The target is a DUF1573 domain-containing protein from Bacteroidota, and the sequence shown may be a single domain of it.

Target sequence: MKKLLFLPLMILGSLTQANAQAPVTSGLETKNGPVMTFDALEYSFGNIKQGETATHEFKFKNSGKEPLIINNAVGSCGCTVPDYPKEPIKPKGSGTIKVTFNSTGKMGIQDKTVTLTYDTDKSIVLHIKGTVEAAPANPTPAETPGQNGGATISTTPAPQVMPTTLPETTKPKN

Starting binder: NDVFENFIEYYRRARRRNPGREKLREVYEFAIYFYRRYLREYREARRRGRRREARRLRRQARVLRRIVPELARLLA

Computed backbone of the complex, before any changes:
Amino acid sequence: MKKLLFLPLMILGSLTQANAQAPVTSGLETKNGPVMTFDALEYSFGNIKQGETATHEFKFKNSGKEPLIINNAVGSCGCTVPDYPKEPIKPKGSGTIKVTFNSTGKMGIQDKTVTLTYDTDKSIVLHIKGTVEAAPANPTPAETPGQNGGATISTTPAPQVMPTTLPETTKPKN
Amino acid sequence: NDVFENFIEYYRRARRRNPGREKLREVYEFAIYFYRRYLREYREARRRGRRREARRLRRQARVLRRIVPELARLLA
Repeated sequence: MKKLLFLPLMILGSLTQANAQAPVTSGLETKNGPVMTFDALEYSFGNIKQGETATHEFKFKNSGKEPLIINNAVGSCGCTVPDYPKEPIKPKGSGTIKVTFNSTGKMGIQDKTVTLTYDTDKSIVLHIKGTVEAAPANPTPAETPGQNGGATISTTPAPQVMPTTLPETTKPKN
Repeated sequence: NDVFENFIEYYRRARRRNPGREKLREVYEFAIYFYRRYLREYREARRRGRRREARRLRRQARVLRRIVPELARLLA
């Protein structure tokens, strides 16, 4: 008890340590760096007409214990433009990533992404999804784009099921 | 952009806007944090023999070493 019992930890430490006790700030605590925690990683804009723009703000918190700086945000196409806070986000602080999708030249099911890089080498991917309805019937002479013009099919997951509803379900019958 | 460059841009923008004391204190606290962080990472890079990384981190820490006292004087 005396003495050195709590130094026993130290004694133990001595035992192992011939190696002085490194400060706790060694690399082991890197797990406690900033952590972006989002309310949701996906957003569905439902159905929009070609040429319209969908915009959403993804809300996040820095649930880590260190300040967070976002390095970069890159959309999967030029049609998808992210805007992110340039200032550091304190621990427990919050921020938003604004994502704008321009549907010009797009049709059918869309699943666009934004890749955020933060804290040097951490990354996270956000999704903005939905369906782009065709412009007035005329723009589509023949199935020139029949492939993925978004006519009937999609190449990948179809998020359009989502939140806002289907157009026809609500319109015609009334 | 990397974390350091984004912080430097934030610092420069804040300084151009002639911020009040509360904002200056915020910038100062972040500058201290990044200074200490880059010193820690520099020591780790040296210990692991990562010479190029260590030189980069030392240069970044040196920039912050100038910024921190400047902000402290403005807050005094």

Every structure and every change in binding described here comes from computational prediction, not from laboratory measurement.

Problem: What does V3→T, at the start of the binder's first helix, do to predicted binding?

Solution: It brings a predicted gain. The valine only packs against target I69, D119 and T120. In a shifted pose, the threonine still rests on I69 and also hydrogen-bonds to target N71 and to the backbone of D119. Threonine is about the size of valine but has a hydroxyl in place of one methyl, which probably suits this partly polar patch. The design with T3 becomes the current lead.

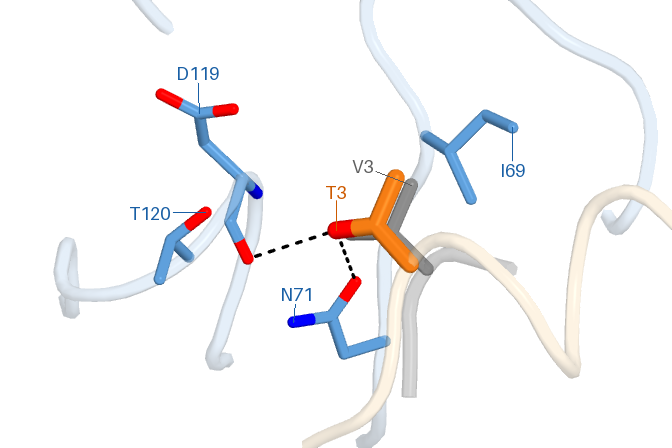
V3→T beside target I69, N71, D119 and T120, with the old side chain in gray, the new one in orange and the target's residues in blue. Throughout, dashed lines are the polar contacts of just the one model drawn; the discussion ignores those that don't recur across predictions.

Problem: How does the current lead respond to Y33→L in its second helix?

Solution: Predicted binding is stronger. The tyrosine lies against target E66 and P67, while the smaller leucine touches only P67, a good nonpolar partner for it. The binder repositions: its D2 and T3 pick up contacts with target T120, its N6 trades hydrogen bonds to the backbone of target I70 and N71 for bonding to the N71 side chain, and its E26 leaves target K90. Removing the bulky ring may let the helices settle more favorably. L33 joins T3 in the current lead.

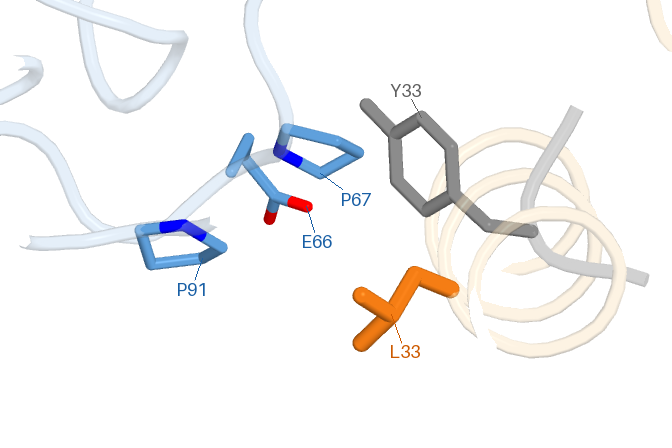
Y33→L with target E66, P67 and P91.

Problem: One turn further along the second helix, what follows from R37→E?

Solution: The predicted loss is large. In the current lead, R37 packs against target E66 and forms a salt bridge with target D119. Glutamate would bring a negative charge to these acidic residues, so attraction presumably turns into repulsion. The variant has no reliably modelled placement on the target, and R37 stays.

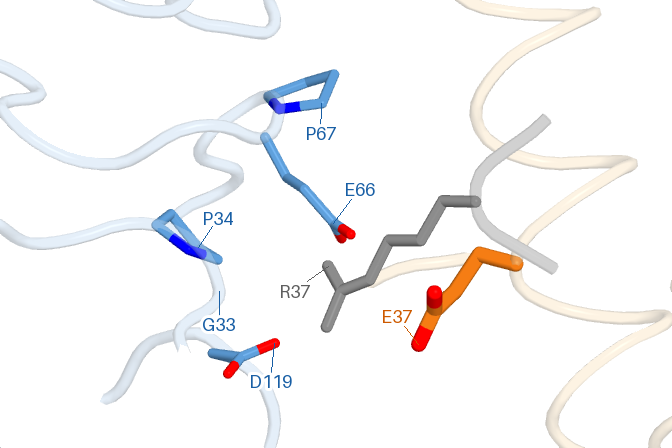
R37→E with target G33, P34, E66, P67 and D119.

Problem: With L33 now in place, what is the effect of T3→V in the binder?

Solution: Predicted binding is weaker. Here the threonine packs on target I69 and D119 and hydrogen-bonds to N71 and T120, whereas valine keeps only the packing on D119. Binder N6 also loses its hydrogen bond to target N71. Binder R37 gains a salt bridge with target E66 and binder R40 reaches target N32, but these evidently do not compensate. As in the first round, the hydroxyl seems to matter, and T3 is kept.

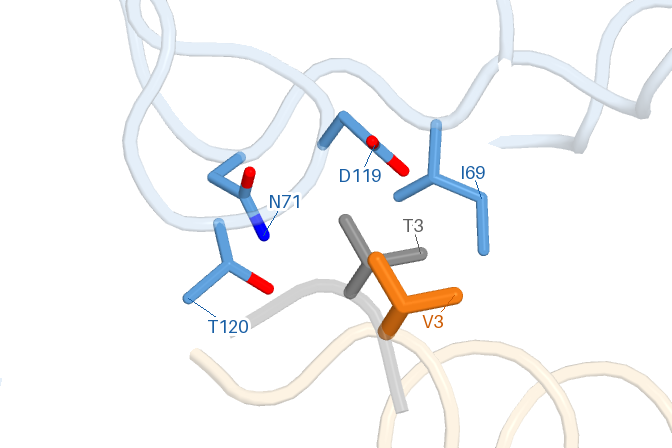
T3→V with target I69, N71, D119 and T120.

Problem: How does N1→P/D2→S, in the loop at the binder's N-terminus, compare with the current lead?

Solution: The pair gives a predicted loss. Position 1 only grazes target N71, whether it is asparagine or proline. D2 packs on target T120, while the shorter serine merely brushes N71 and T120. The lighter contact could be responsible, as could proline's constraint on the backbone, and this round cannot separate them. Neither substitution is carried forward.

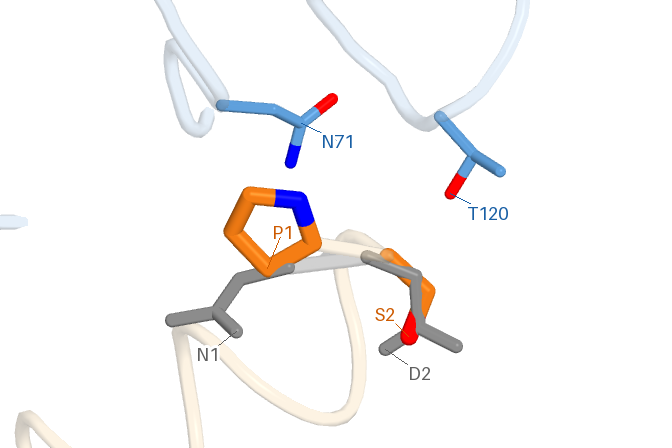
N1→P/D2→S with target N71 and T120.

Problem: What happens with R37→Q in the binder's second helix?

Solution: Predicted binding is much weaker. Arginine's packing on target E66 and its salt bridge with D119 both disappear, the pose moves, and the glutamine finds no lasting partner. Glutamine is polar but neutral, so the trouble with glutamate was probably more than repulsion: this site appears to need a positive charge. The current lead is unchanged.

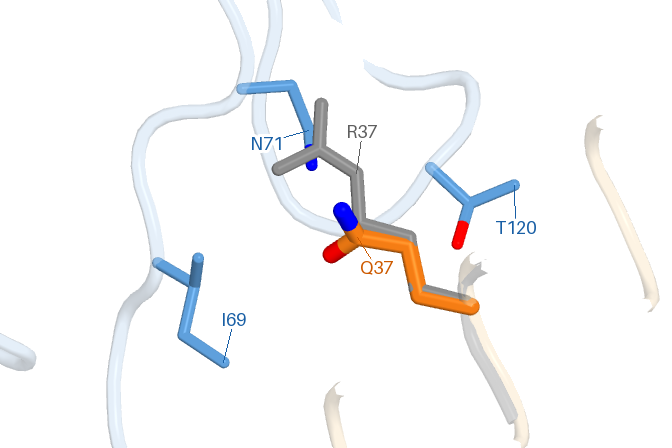
R37→Q, with the old binder laid onto the new pose and target I69, N71 and T120 drawn.

Problem: What does F34→S, also in the binder's second helix, do?

Solution: It causes a large predicted loss. The phenylalanine ring lies against target P67, I69 and P88, which together form a nonpolar surface. Serine is too small and polar to cover it, and the variant cannot be placed on the target with confidence. F34 is likely a hydrophobic anchor, and it remains.

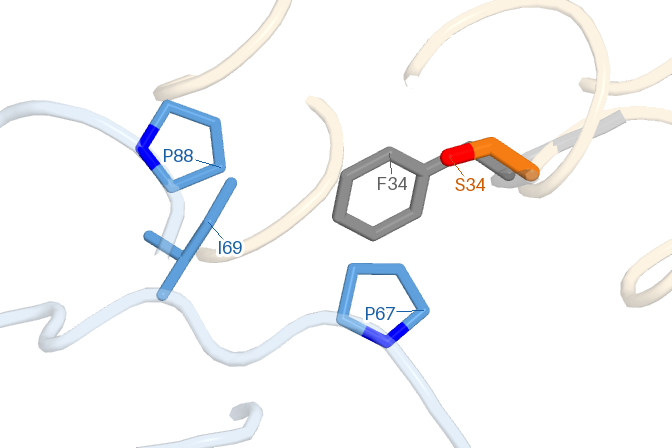
F34→S, with the variant laid onto the earlier design's pose and target P67, I69 and P88 drawn.

Problem: Further down the same helix, how does R48→Q fare?

Solution: Predicted binding is essentially unchanged. Neither arginine nor glutamine makes a persistent contact with the target here. The same swap that is so costly at binder position 37 is tolerated at 48, which suggests that the location of a charge counts for more than the binder's total charge. The current lead keeps R48.

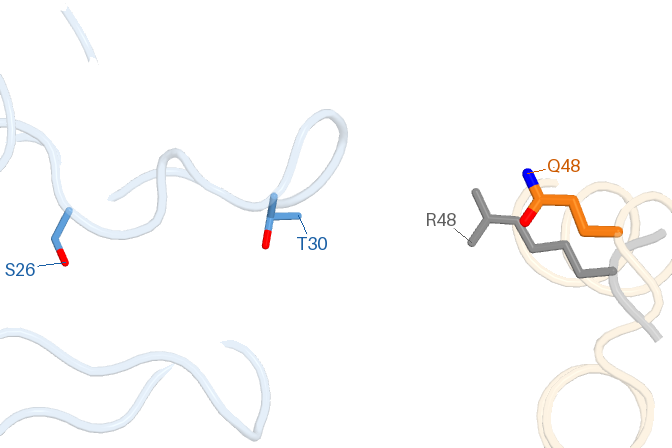
R48→Q with target S26 and T30.

Problem: What comes of D2→A/R37→H, which alters both the binder's N-terminal loop and its second helix?

Solution: The result is a large predicted loss. Histidine packs against target E66 and hydrogen-bonds to it, but the salt bridge with D119 is gone. The pose shifts, binder position 2 moves from target T120 to N71, and binder T3 gives up its hydrogen bonds to T120 while gaining one to N71. Histidine is shorter than arginine and mostly uncharged at neutral pH, so the outcome fits the earlier rounds at position 37, although D2→A may share the blame. Both are dropped.

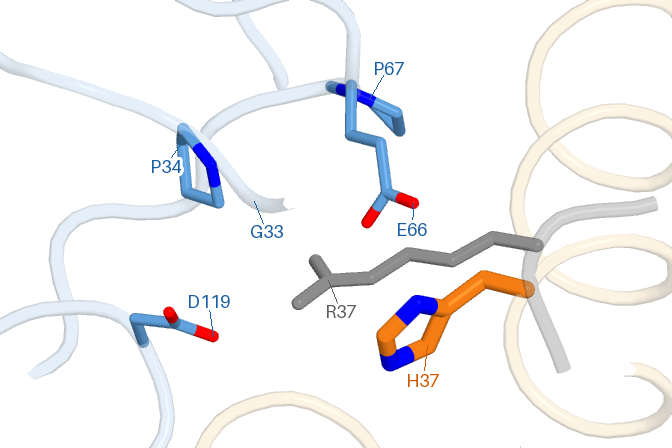
R37→H with target G33, P34, E66, P67 and D119.

Problem: How does the binder do with T3→V/L33→A, one substitution in each of its first two helices?

Solution: Predicted binding is weaker. Valine packs on target I69, D119 and T120 but lacks threonine's hydrogen bonds, while alanine touches target P67 as leucine does. Binder N6 loses its hydrogen bond to target N71, and binder E29 its salt bridge with target K90. Binder R37 and R40 again gain contacts with target E66 and N32, respectively. Since T3→V is a predicted loss by itself, this round says little about alanine. T3 and L33 both stay.

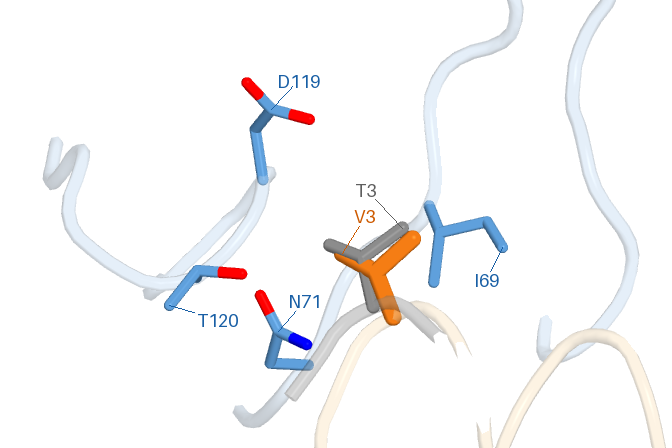
T3→V with target I69, N71, D119 and T120.

Problem: What is the outcome of R37→K/P69→R, in the binder's second and third helices?

Solution: Together they give a predicted gain. Arginine at 37 forms a salt bridge with target D119, whereas lysine bridges to both E66 and D119 and still packs on E66. Binder position 69 has no stable target contact before or after. Nearby, binder R40 gains packing on target N32 and E66, though binder E41 comes close to the like-charged E66. Binder D2 and T3 give up some contact with target T120, and T3 leaves target I69.

Lysine's compact charged tip may fit better between the acidic side chains, but replacing a helix proline could also help the binder's fold, so this round alone credits neither. K37 and R69 both enter the current lead.

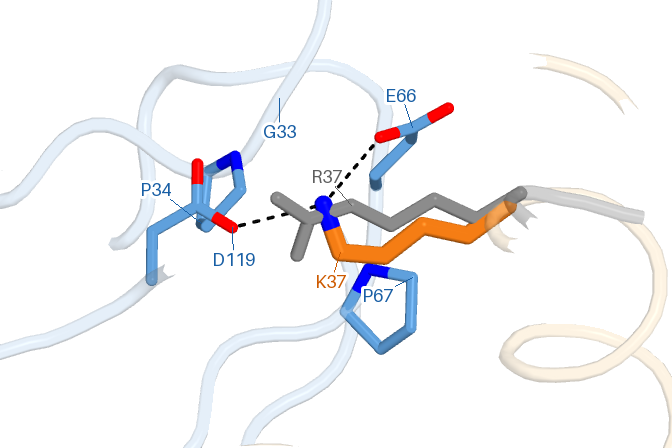
R37→K, with the old binder laid onto the new pose and target G33, P34, E66, P67 and D119 drawn.

Problem: What does Y10→F in the binder's first helix do to the new current lead?

Solution: It leads to a predicted loss. Both rings pack on target E87 and P88, so the contacts do not explain the difference. Tyrosine's hydroxyl may simply be more comfortable next to a glutamate, but that is conjecture. Y10 is retained.

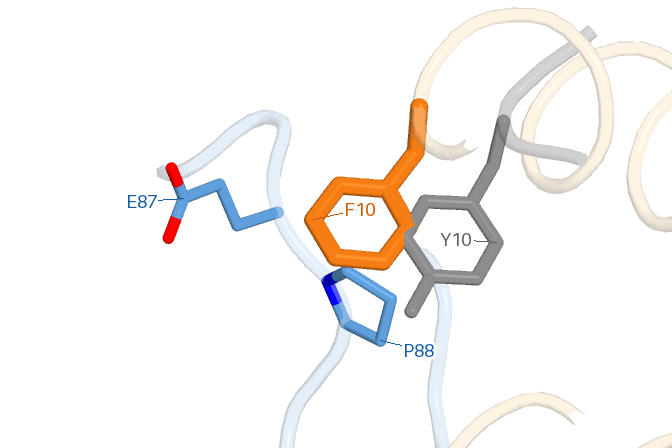
Y10→F with target E87 and P88.

Problem: How does K37→R turn out when binder R69 is left in place?

Solution: Predicted binding is weaker. Arginine keeps the packing on target E66 and the salt bridge with D119, but lacks lysine's salt bridge with E66. In the shifted pose, binder R40 loses its packing on target N32 and E66. Binder T3 regains contacts with target I69 and T120, and binder E41 moves away from target D119, apparently without making up the difference. This round isolates position 37 and shows that the predictions prefer lysine there, while leaving the contribution of R69 open. K37 stays.

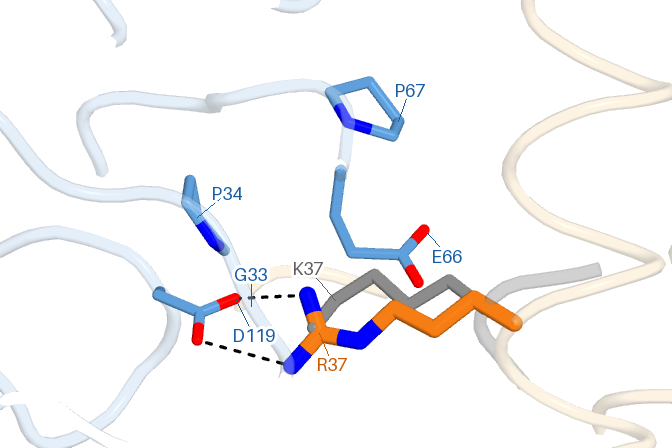
K37→R with target G33, P34, E66, P67 and D119.

Problem: What is the effect of Y35→R in the binder's second helix?

Solution: There is no appreciable predicted change. Neither side chain holds a contact with the target. Neighbors in a helix point about 100 degrees apart, which probably explains how position 35 can be indifferent right beside F34. The current lead keeps Y35.

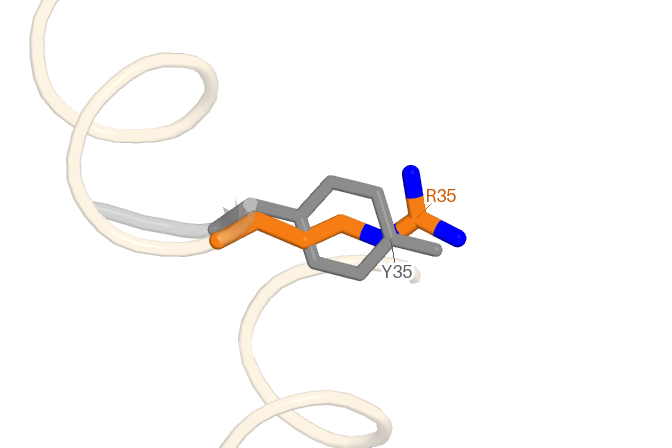
Y35→R, with the old binder laid onto the new pose and no target residue close enough to be drawn.

Problem: How does R40→H, one turn beyond the binder's K37, affect predicted binding?

Solution: It produces a predicted loss. Arginine packs on target N32 and E66 and forms a salt bridge with E66, while histidine only skims E66. The pose shifts, letting binder T3 hydrogen-bond to target T120 and taking binder E44 away from the like-charged target E29, yet the balance is unfavorable. Arginine's reach and charge both seem useful here, and R40 is kept.

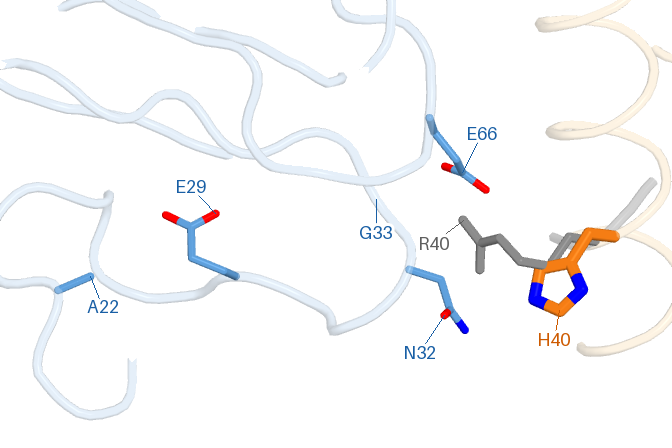
R40→H with target A22, E29, N32, G33 and E66.

The best design overall carries V3→T/Y33→L/R37→K/P69→R. Its predicted binding is much stronger than that of the starting binder, and its interface is modelled with confidence.

Final binder: NDTFENFIEYYRRARRRNPGREKLREVYEFAILFYRKYLREYREARRRGRRREARRLRRQARVLRRIVRELARLLA

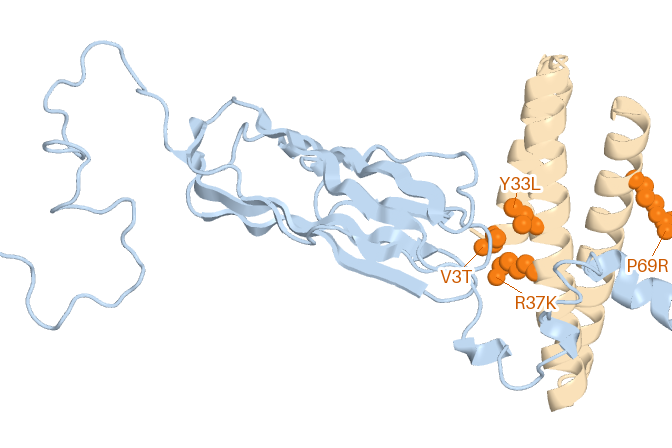
The whole final complex, with the target in pale blue, the binder in pale orange and the side chains that differ from the start as orange spheres.

Against this target, the predictions favor positive charge facing the acidic pair E66 and D119. Lysine does best at binder position 37, ahead of arginine, and arginine at 40 adds a salt bridge with target E66. They also favor nonpolar cover for target P67, I69 and P88, with phenylalanine at binder position 34 and leucine rather than tyrosine at 33. On the binder's first helix, they prefer threonine at 3, which hydrogen-bonds to target N71, and tyrosine at 10, against target E87 and P88.

The modelled interface also draws on binder positions never varied here: N6 on target I69 and N71, F30 on target P88, I89 and K90, and salt bridges from binder K23 to target E87 and from binder E29 to target K90. Binder positions 35 and 48 tolerate the substitutions tried. The predictions argue most strongly against an acidic or neutral residue at binder position 37 and a small polar one at 34, and also against losing the hydroxyl at 3 or 10 or placing histidine at 40.